The target is a BON domain-containing protein from Pedobacter sp. Leaf194.

Target sequence: MTICNALFGYPFSISNFYMRKINTIKPYSFALIILLLASCNGYDRDKQIKQDLTMKAKEDVNFVGLNFIVRNRNVDIWGNCPTLRAKHNVMKKLNTIHVIKGVTDRIKIAPVNIDTNFSVKQLVDSLLAKHPRCWAQVINKNIFVEGQVKKEQIGELLASIHQKVPNRVLIDKTVIN

Starting minibinder: STIALLRMAIKAAERQLKEPQEDLKAAKKDLAENADEMTEDEKETKENAKKHNKKMIKIWQEIIEILEEMLEKELQ

Predicted complex (target, then binder):
């Protein structure tokens, strides 16, 4: 995880490394490092994007009416923004994440209402940040968890939501990924 | 063996080039054909995607060059 994030978030130049003398590096060790780096999968990249977007969304009121998932570095984002300016600001925030290769924009310009369920939604969204293909809806007393999640992660995820929000009914609508 | 490991690493690195090369080609095509229908934000997203993919291609190509030189030395 950390090695993958370092490579994809902070690019480095191999050119300087190459110019320093290839003979000083053990071929076996270098090959092992490259095999490790090449084993990073797209799910880990999507997780990083989802976590970054979730953080940006917590800090920006323009995201209040929006949901998003990440698949193969494509961001699907939908919901409501109150104005075109609000939507523009959201899209500018997305563009700060350079590893995103595309955005499917399903945002509508419509009124956004902040109700008593919003604080619960923010808490649940924080728990979903490491699950790039999941989102949540909070309707009355119900928390609907939707999307795709890894089989080995679903139990811990649902338990963490229940622990943090025990007064709400948790409805699992996810599929195993 | 070291030779086998180097060959495996080269093959793995070559596989890592496939996605960014395809993504770069797709982004170039989209910008060339659909620019008039794009907002400035959408254009910026595609340009950032191009920049990222070019960088990833360069990194993996440099890694492959290093691995190939190491393999050549091991085979001598």
């Amino acid at each position: 995880m950390t090695i993958c994030n370092a490579l994809f978030g902070y690019p480095f130049s191999i050119s300087n490394f190459y110019m320093r003398k290839i003979n000083t590096i053990k071929p076996y060790s270098f090959a092992l490092i490259i095999l490790l780096l090449a084993s990073c999968n797209g799910y880990d990249r999507d997780k990083q994007i989802k976590q970054d977007l979730t953080m940006k969304a917590k800090e920006d009121v323009n995201f209040v009416g929006l949901n998003f998932i990440v698949r193969n570095r494509n961001v699907d984002i939908w919901g409501n923004c109150p104005t075109l300016r609000a939507k523009h600001n959201v899209m500018k925030k997305l563009n700060t994440i350079h590893v995103i290769k595309g955005v499917t924009d399903r945002i509508k310009i419509a009124p956004v209402n902040i109700d008593t369920n919003f604080s619960v939604k923010q808490l649940v969204d924080s728990l979903l940040a490491k699950h790039p293909r999941c989102w949540a809806q909070v309707i009355n007393k119900n928390i609907f968890v939707e999307g795709q999640v890894k089989k080995e992660q679903i139990g811990e995820l649902l338990a963490s939501i229940h622990q943090k929000v025990p007064n709400r009914v948790l409805i699992d609508k996810t599929v195993i990924n | 063996s070291t030779i086998a490991l180097l060959r495996m690493a080269i093959k793995a690195a070559e596989r890592q080039l496939k996605e960014p090369q395809e993504d770069l080609k797709a982004a170039k095509k989209d910008l060339a054909e659909n620019a008039d229908e794009m907002t400035e934000d959408e254009k910026e997203t595609k340009e950032n995607a191009k920049k990222h993919n070019k960088k990833m291609i360069k990194i993996w190509q440099e890694i492959i060059e290093i691995l190939e030189e190491m393999l050549e030395k091991e085979l001598q």

All structures and binding changes here are a model's predictions, not measurements.

The first step combined L6R, D41K and E69Q. On the binder's first helix, Leu6 rested against target Pro27. On its second, Asp41 hydrogen-bonded to target His88, and Glu69 grazed target Ile22. Built into the starting sequence, the changes sharply loosened predicted binding. No reliable pose emerged, so the contacts could not explain why.

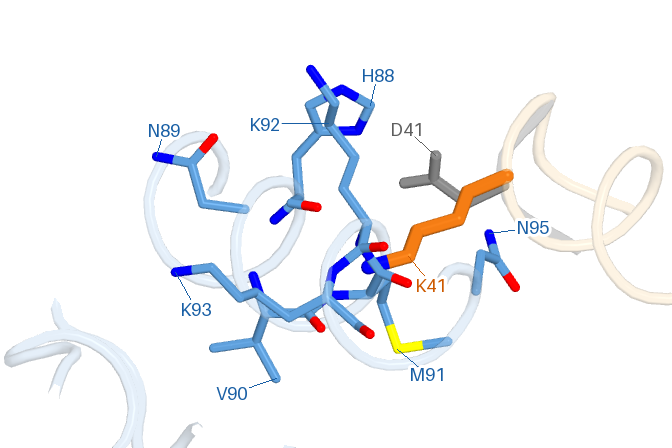
D41K on the earlier pose near target His88 and Met91, with the old side chain gray, the new one orange and target residues blue. These views use one predicted model apiece and draw its polar contacts as dashes; the text counts only contacts that most of the models share.

Next came A12G, E19K, M56H and E74P. The binder's Glu19 formed salt bridges with target Arg45 and Arg73, Met56 touched target Phe8, and Ala12 and Glu74 made only glancing contacts. Predicted affinity fell steeply, with no convincing placement. Reversing a charge beside two arginines may have hurt, as may putting glycine and proline into helices.

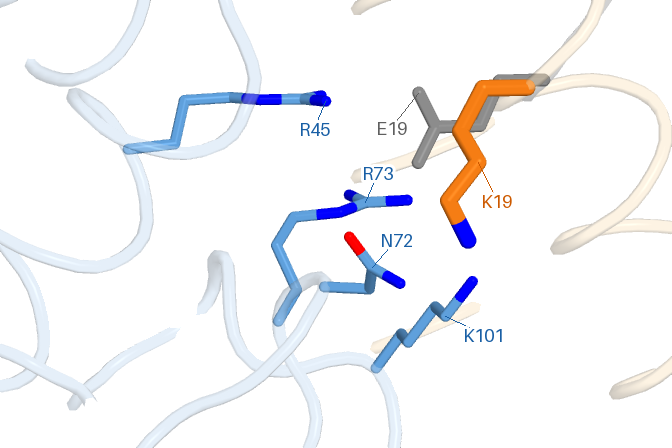
E19K on the earlier pose, beside target Arg45 and Arg73.

A9M, E44K and E74R followed. Binder Ala9 nestled among target Ala31, Ile34 and Leu35, while Glu44 met target Asn95 and Glu74 skimmed target Pro27. I read the prediction as a large loss for binding. The pose was uncertain, though methionine could have crowded a space suited to alanine.

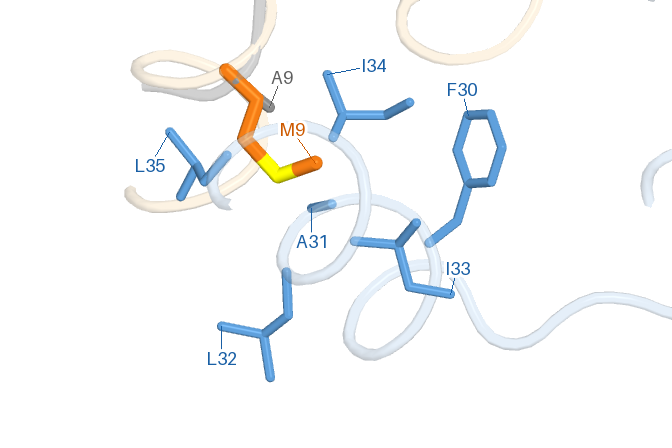
A9M on the earlier pose, among target Ala31, Ile34 and Leu35.

Still working from the starting sequence, the next step made N34F, T45F and A49R. Binder Asn34 had no steady partner, Thr45 hydrogen-bonded to target Asn95, and Ala49 lay against target Lys101. When modeled, the complex was stabilized, and this variant became the parent sequence.

The binder shifted. Its Phe34 met target Thr96 and His98, Phe45 lay across target Gln48, Gln51, Asp52 and Met55, and Arg49 formed a salt bridge with target Asp44. Two broad rings and a new charge pair plausibly favored this placement, though no single change could claim the credit.

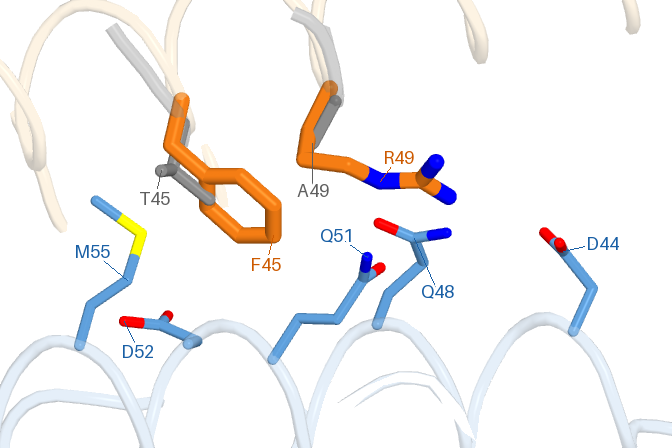
T45F and A49R in the new pose, with target Asp44, Gln48 and Met55.

L6M, K29I, E33D and F45Y altered the binder's contact with target Pro27, two of its contacts with target His98, and its Phe45 ring. Together they greatly weakened predicted binding. Without a dependable pose, the cause stayed unclear.

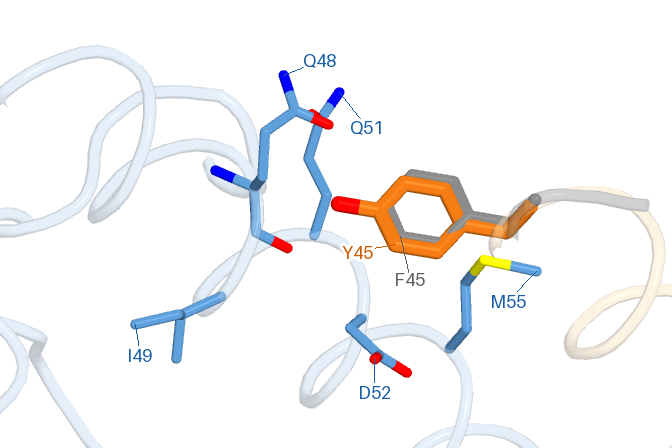
F45Y on the earlier pose, near target Gln48, Gln51 and Met55.

F45E alone replaced the ring lying over target Asp52 and Met55. The result was a large drop in predicted affinity. Of the ring's four partners, Glu45 kept only Met55. Lost packing and a negative charge near target Asp52 probably both mattered.

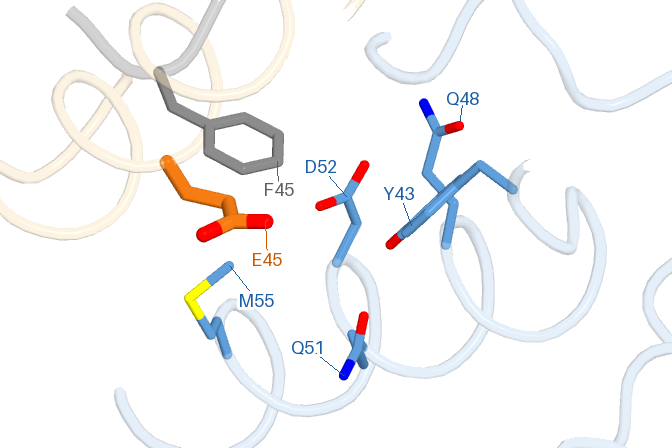
F45E beside target Asp52 and Met55.

Q16S shortened a first-helix glutamine that hydrogen-bonded to the backbone of target Ala38. As I see it, this was a predicted gain for binding, and it joined the parent sequence. Ser16 only brushed that alanine, while binder Lys55 picked up target Phe12. A smaller side chain may have eased the fit, but the contacts offered no clear explanation.

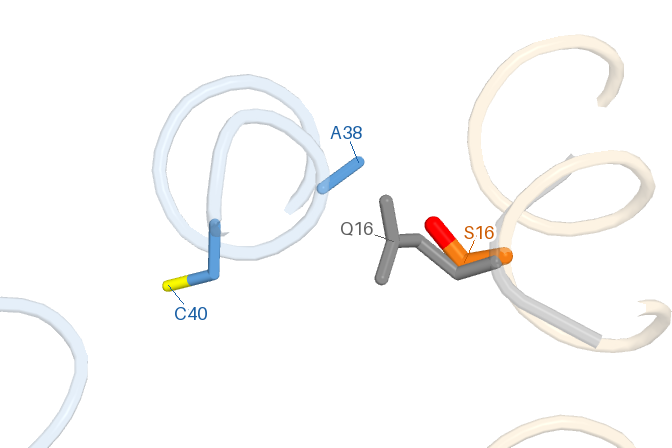
Q16S near target Ala38 and Cys40.

K55R then exchanged the second-helix lysine touching target Phe12. The modeled complex was about as stable as before, and the change was not kept. Arg55 found no lasting partner, suggesting that the Phe12 contact was dispensable.

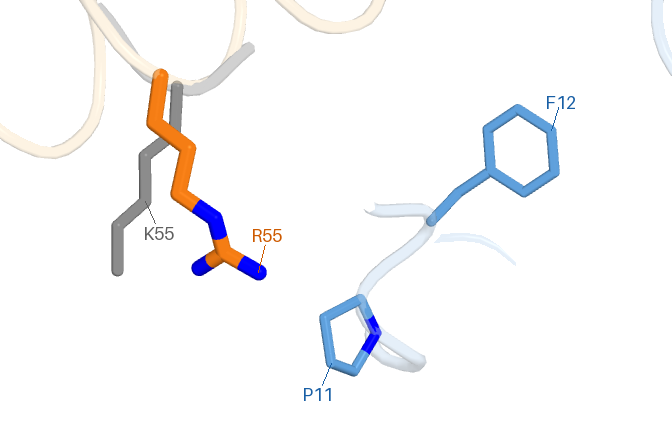
K55R near target Pro11 and Phe12.

F45Y returned on its own, adding a hydroxyl to the ring spanning target Gln48 to Met55. In the parent sequence, it loosened predicted binding. Tyr45 gained hydrogen bonds to target Gln51 and the Gln48 backbone, while the binder let go of target Phe12. Perhaps the new bonds did not repay the cost of stripping water from the hydroxyl.

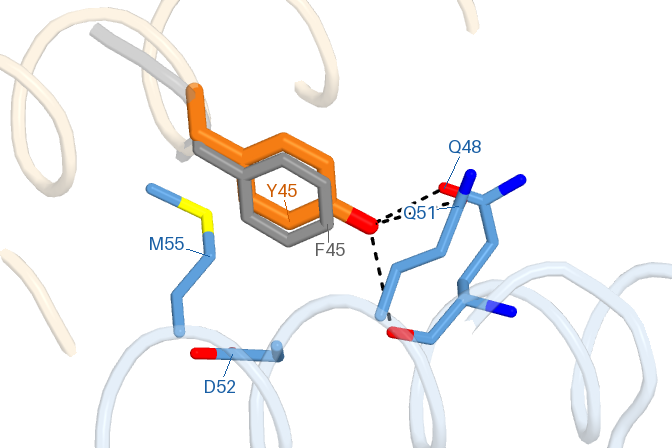
F45Y with target Gln48, Gln51, Asp52 and Met55.

E19Y, D23L, F45T and E74I replaced two first-helix acids paired with target Arg45, the Phe45 ring, and a glutamate grazing target Pro27. Predicted affinity came out about level, so the parent sequence stood. Tyr19 and Leu23 both leaned on target Arg45, Thr45 retained target Met55, and Ile74 settled against target Pro27. Binder Arg49 switched its salt bridge to target Asp52. These contacts may have offset the missing ring and charge pairs.

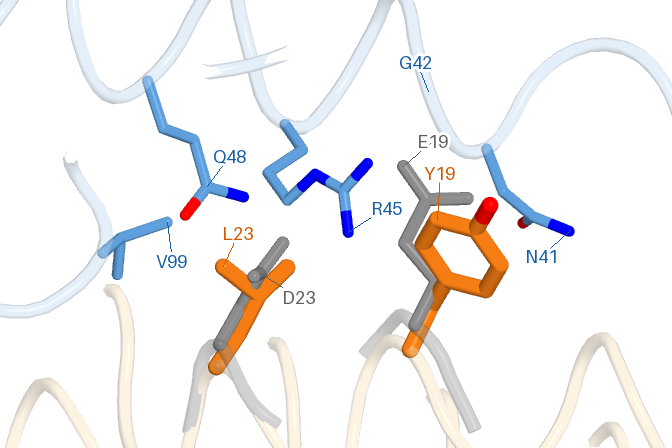
E19Y and D23L beside target Asn41 and Arg45.

The next step made T2S, E22L, E42R and R49K. Binder Thr2 touched target Pro27, and the others formed salt bridges: Glu22 with target Arg45 and Arg73, Glu42 with target Lys56, and Arg49 with target Asp44. To my eye, the prediction was a heavy loss. The binder moved, with Arg42 and Lys49 reaching the target backbone at Val103 and at His98 and Ile100, respectively. The lost charge pairs had probably helped hold it in place.

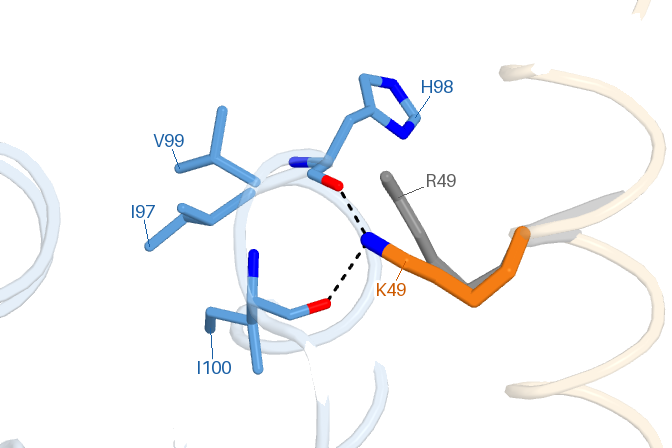
R49K in the new pose, near target His98 and Ile100.

T2I, A12L, D23Q and I59M changed residues that contacted target Pro27, Leu35 (faintly), Arg45 and Phe12, respectively. In the model, the complex was strongly destabilized. The pose shifted, with Leu12 against target Leu35 and Ala38, and Gln23 against target Lys101. Extra bulk between the helices and broken salt bridges to target Arg45 were both plausible causes.

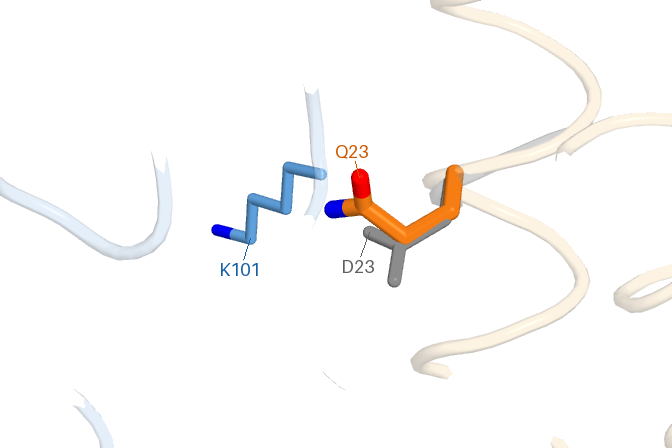
D23Q in the new pose, beside target Lys101.

E65S changed a second-helix residue with no consistent target contact. It roughly preserved predicted binding and was not carried forward. Ser65 also lacked a partner, as might be expected outside the interface.

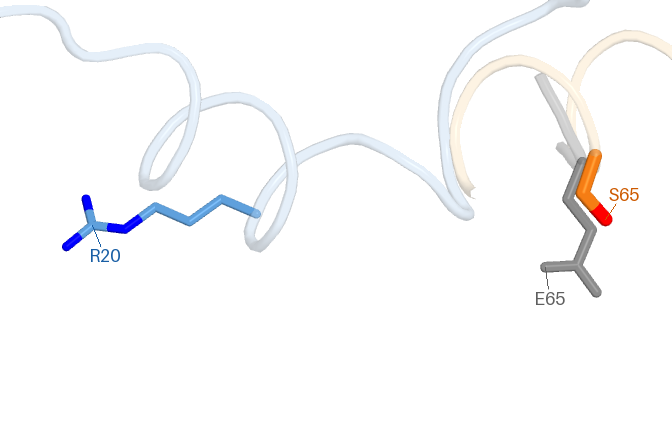
E65S with target Arg20.

D30A, K55R and E62A came next. On the first helix, Asp30 sat near target Asp52 and hydrogen-bonded to both the side chain and backbone of target His98. Lys55 touched target Phe12, and Glu62 skimmed target Asn16 and Arg20. Predicted affinity declined. Ala30 kept only faint contacts, and the other two had no steady ones. Since K55R alone had been neutral, I suspect the lost His98 bonds, though D30A was never isolated.

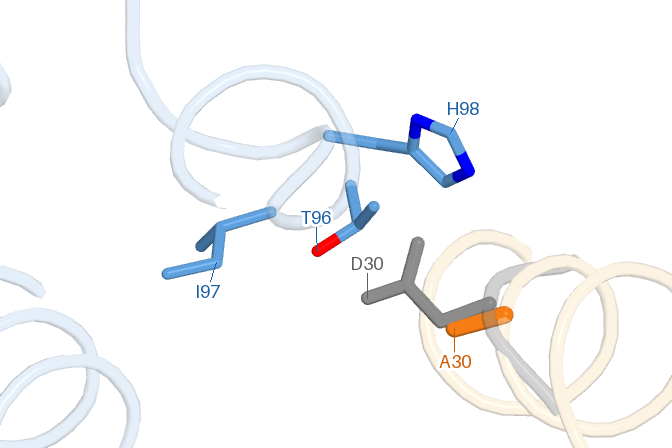
D30A near target Thr96, Ile97 and His98.

Another step combined P20A, K29L, D41E and K55R. Binder Pro20 had no regular partner, Lys29 lay on target His98, Asp41 just reached target Met55, and Lys55 met target Phe12. I count this as a predicted gain, and all four entered the parent sequence. The longer Glu41 packed against target Met55 and paired with target Lys58, while Leu29 kept the histidine contact. Ala20 and Arg55 stayed free. The added reach may have helped, as may removing a proline from the first helix.

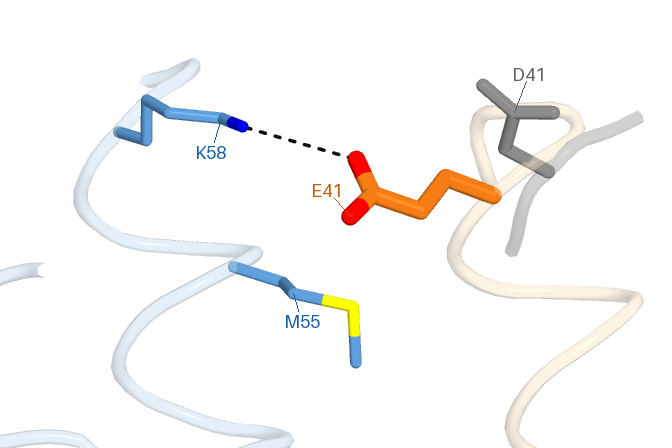
D41E in the new pose, with target Met55 and Lys58.

L6V, E19G and E41F altered the leucine on target Pro27 and the glutamates paired with target Arg45 and Lys58. Once modeled, the complex was destabilized. Val6 held its contact, Gly19 had none, and the binder shifted so that Phe41 lay among target Met91, Leu94 and Val103. That greasy patch apparently did not make up for the lost salt bridges and a more flexible helix.

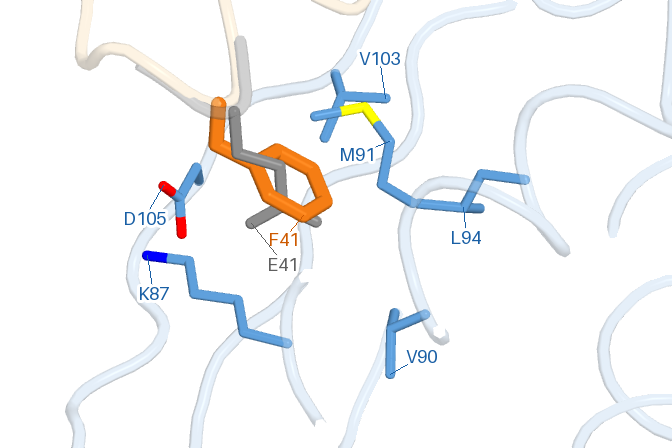
E41F in the new pose, among target Met91, Leu94 and Val103.

The best design carried Q16S, P20A, K29L, N34F, D41E, T45F, A49R and K55R, and was predicted to bind far better than the start.

Final sequence: STIALLRMAIKAAERSLKEAQEDLKAAKLDLAEFADEMTEEEKEFKENRKKHNKRMIKIWQEIIEILEEMLEKELQ

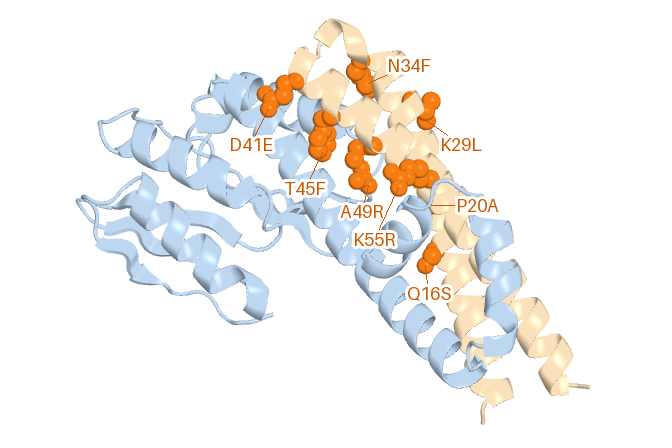
The final complex, with the target pale blue, the binder pale orange and changed side chains as orange spheres.

For this target, the predictions favored a nonpolar binder face (Leu5, Leu6, Ala9, Trp60, Ile63, Ile66, Leu67 and Met70) against the target's hydrophobic helix from Pro27 to Ala38. A small serine suited binder position 16, and combinations that enlarged Ala9 or Ala12 fared poorly.

Elsewhere they favored matched charges: binder acids at 19 and 23 for target Arg45, glutamates at 41 and 42 for target Lys58 and Lys56, and arginine at 49 for target Asp44. Binder Leu29, Asp30 and Phe34 gathered around target His98, and phenylalanine at 45 covered target Gln48 to Met55. The predictions argued against glutamate or tyrosine at 45, and against giving up salt bridges or His98 hydrogen bonds, although one combination with new packing on target Arg45 broke even, despite threonine at 45.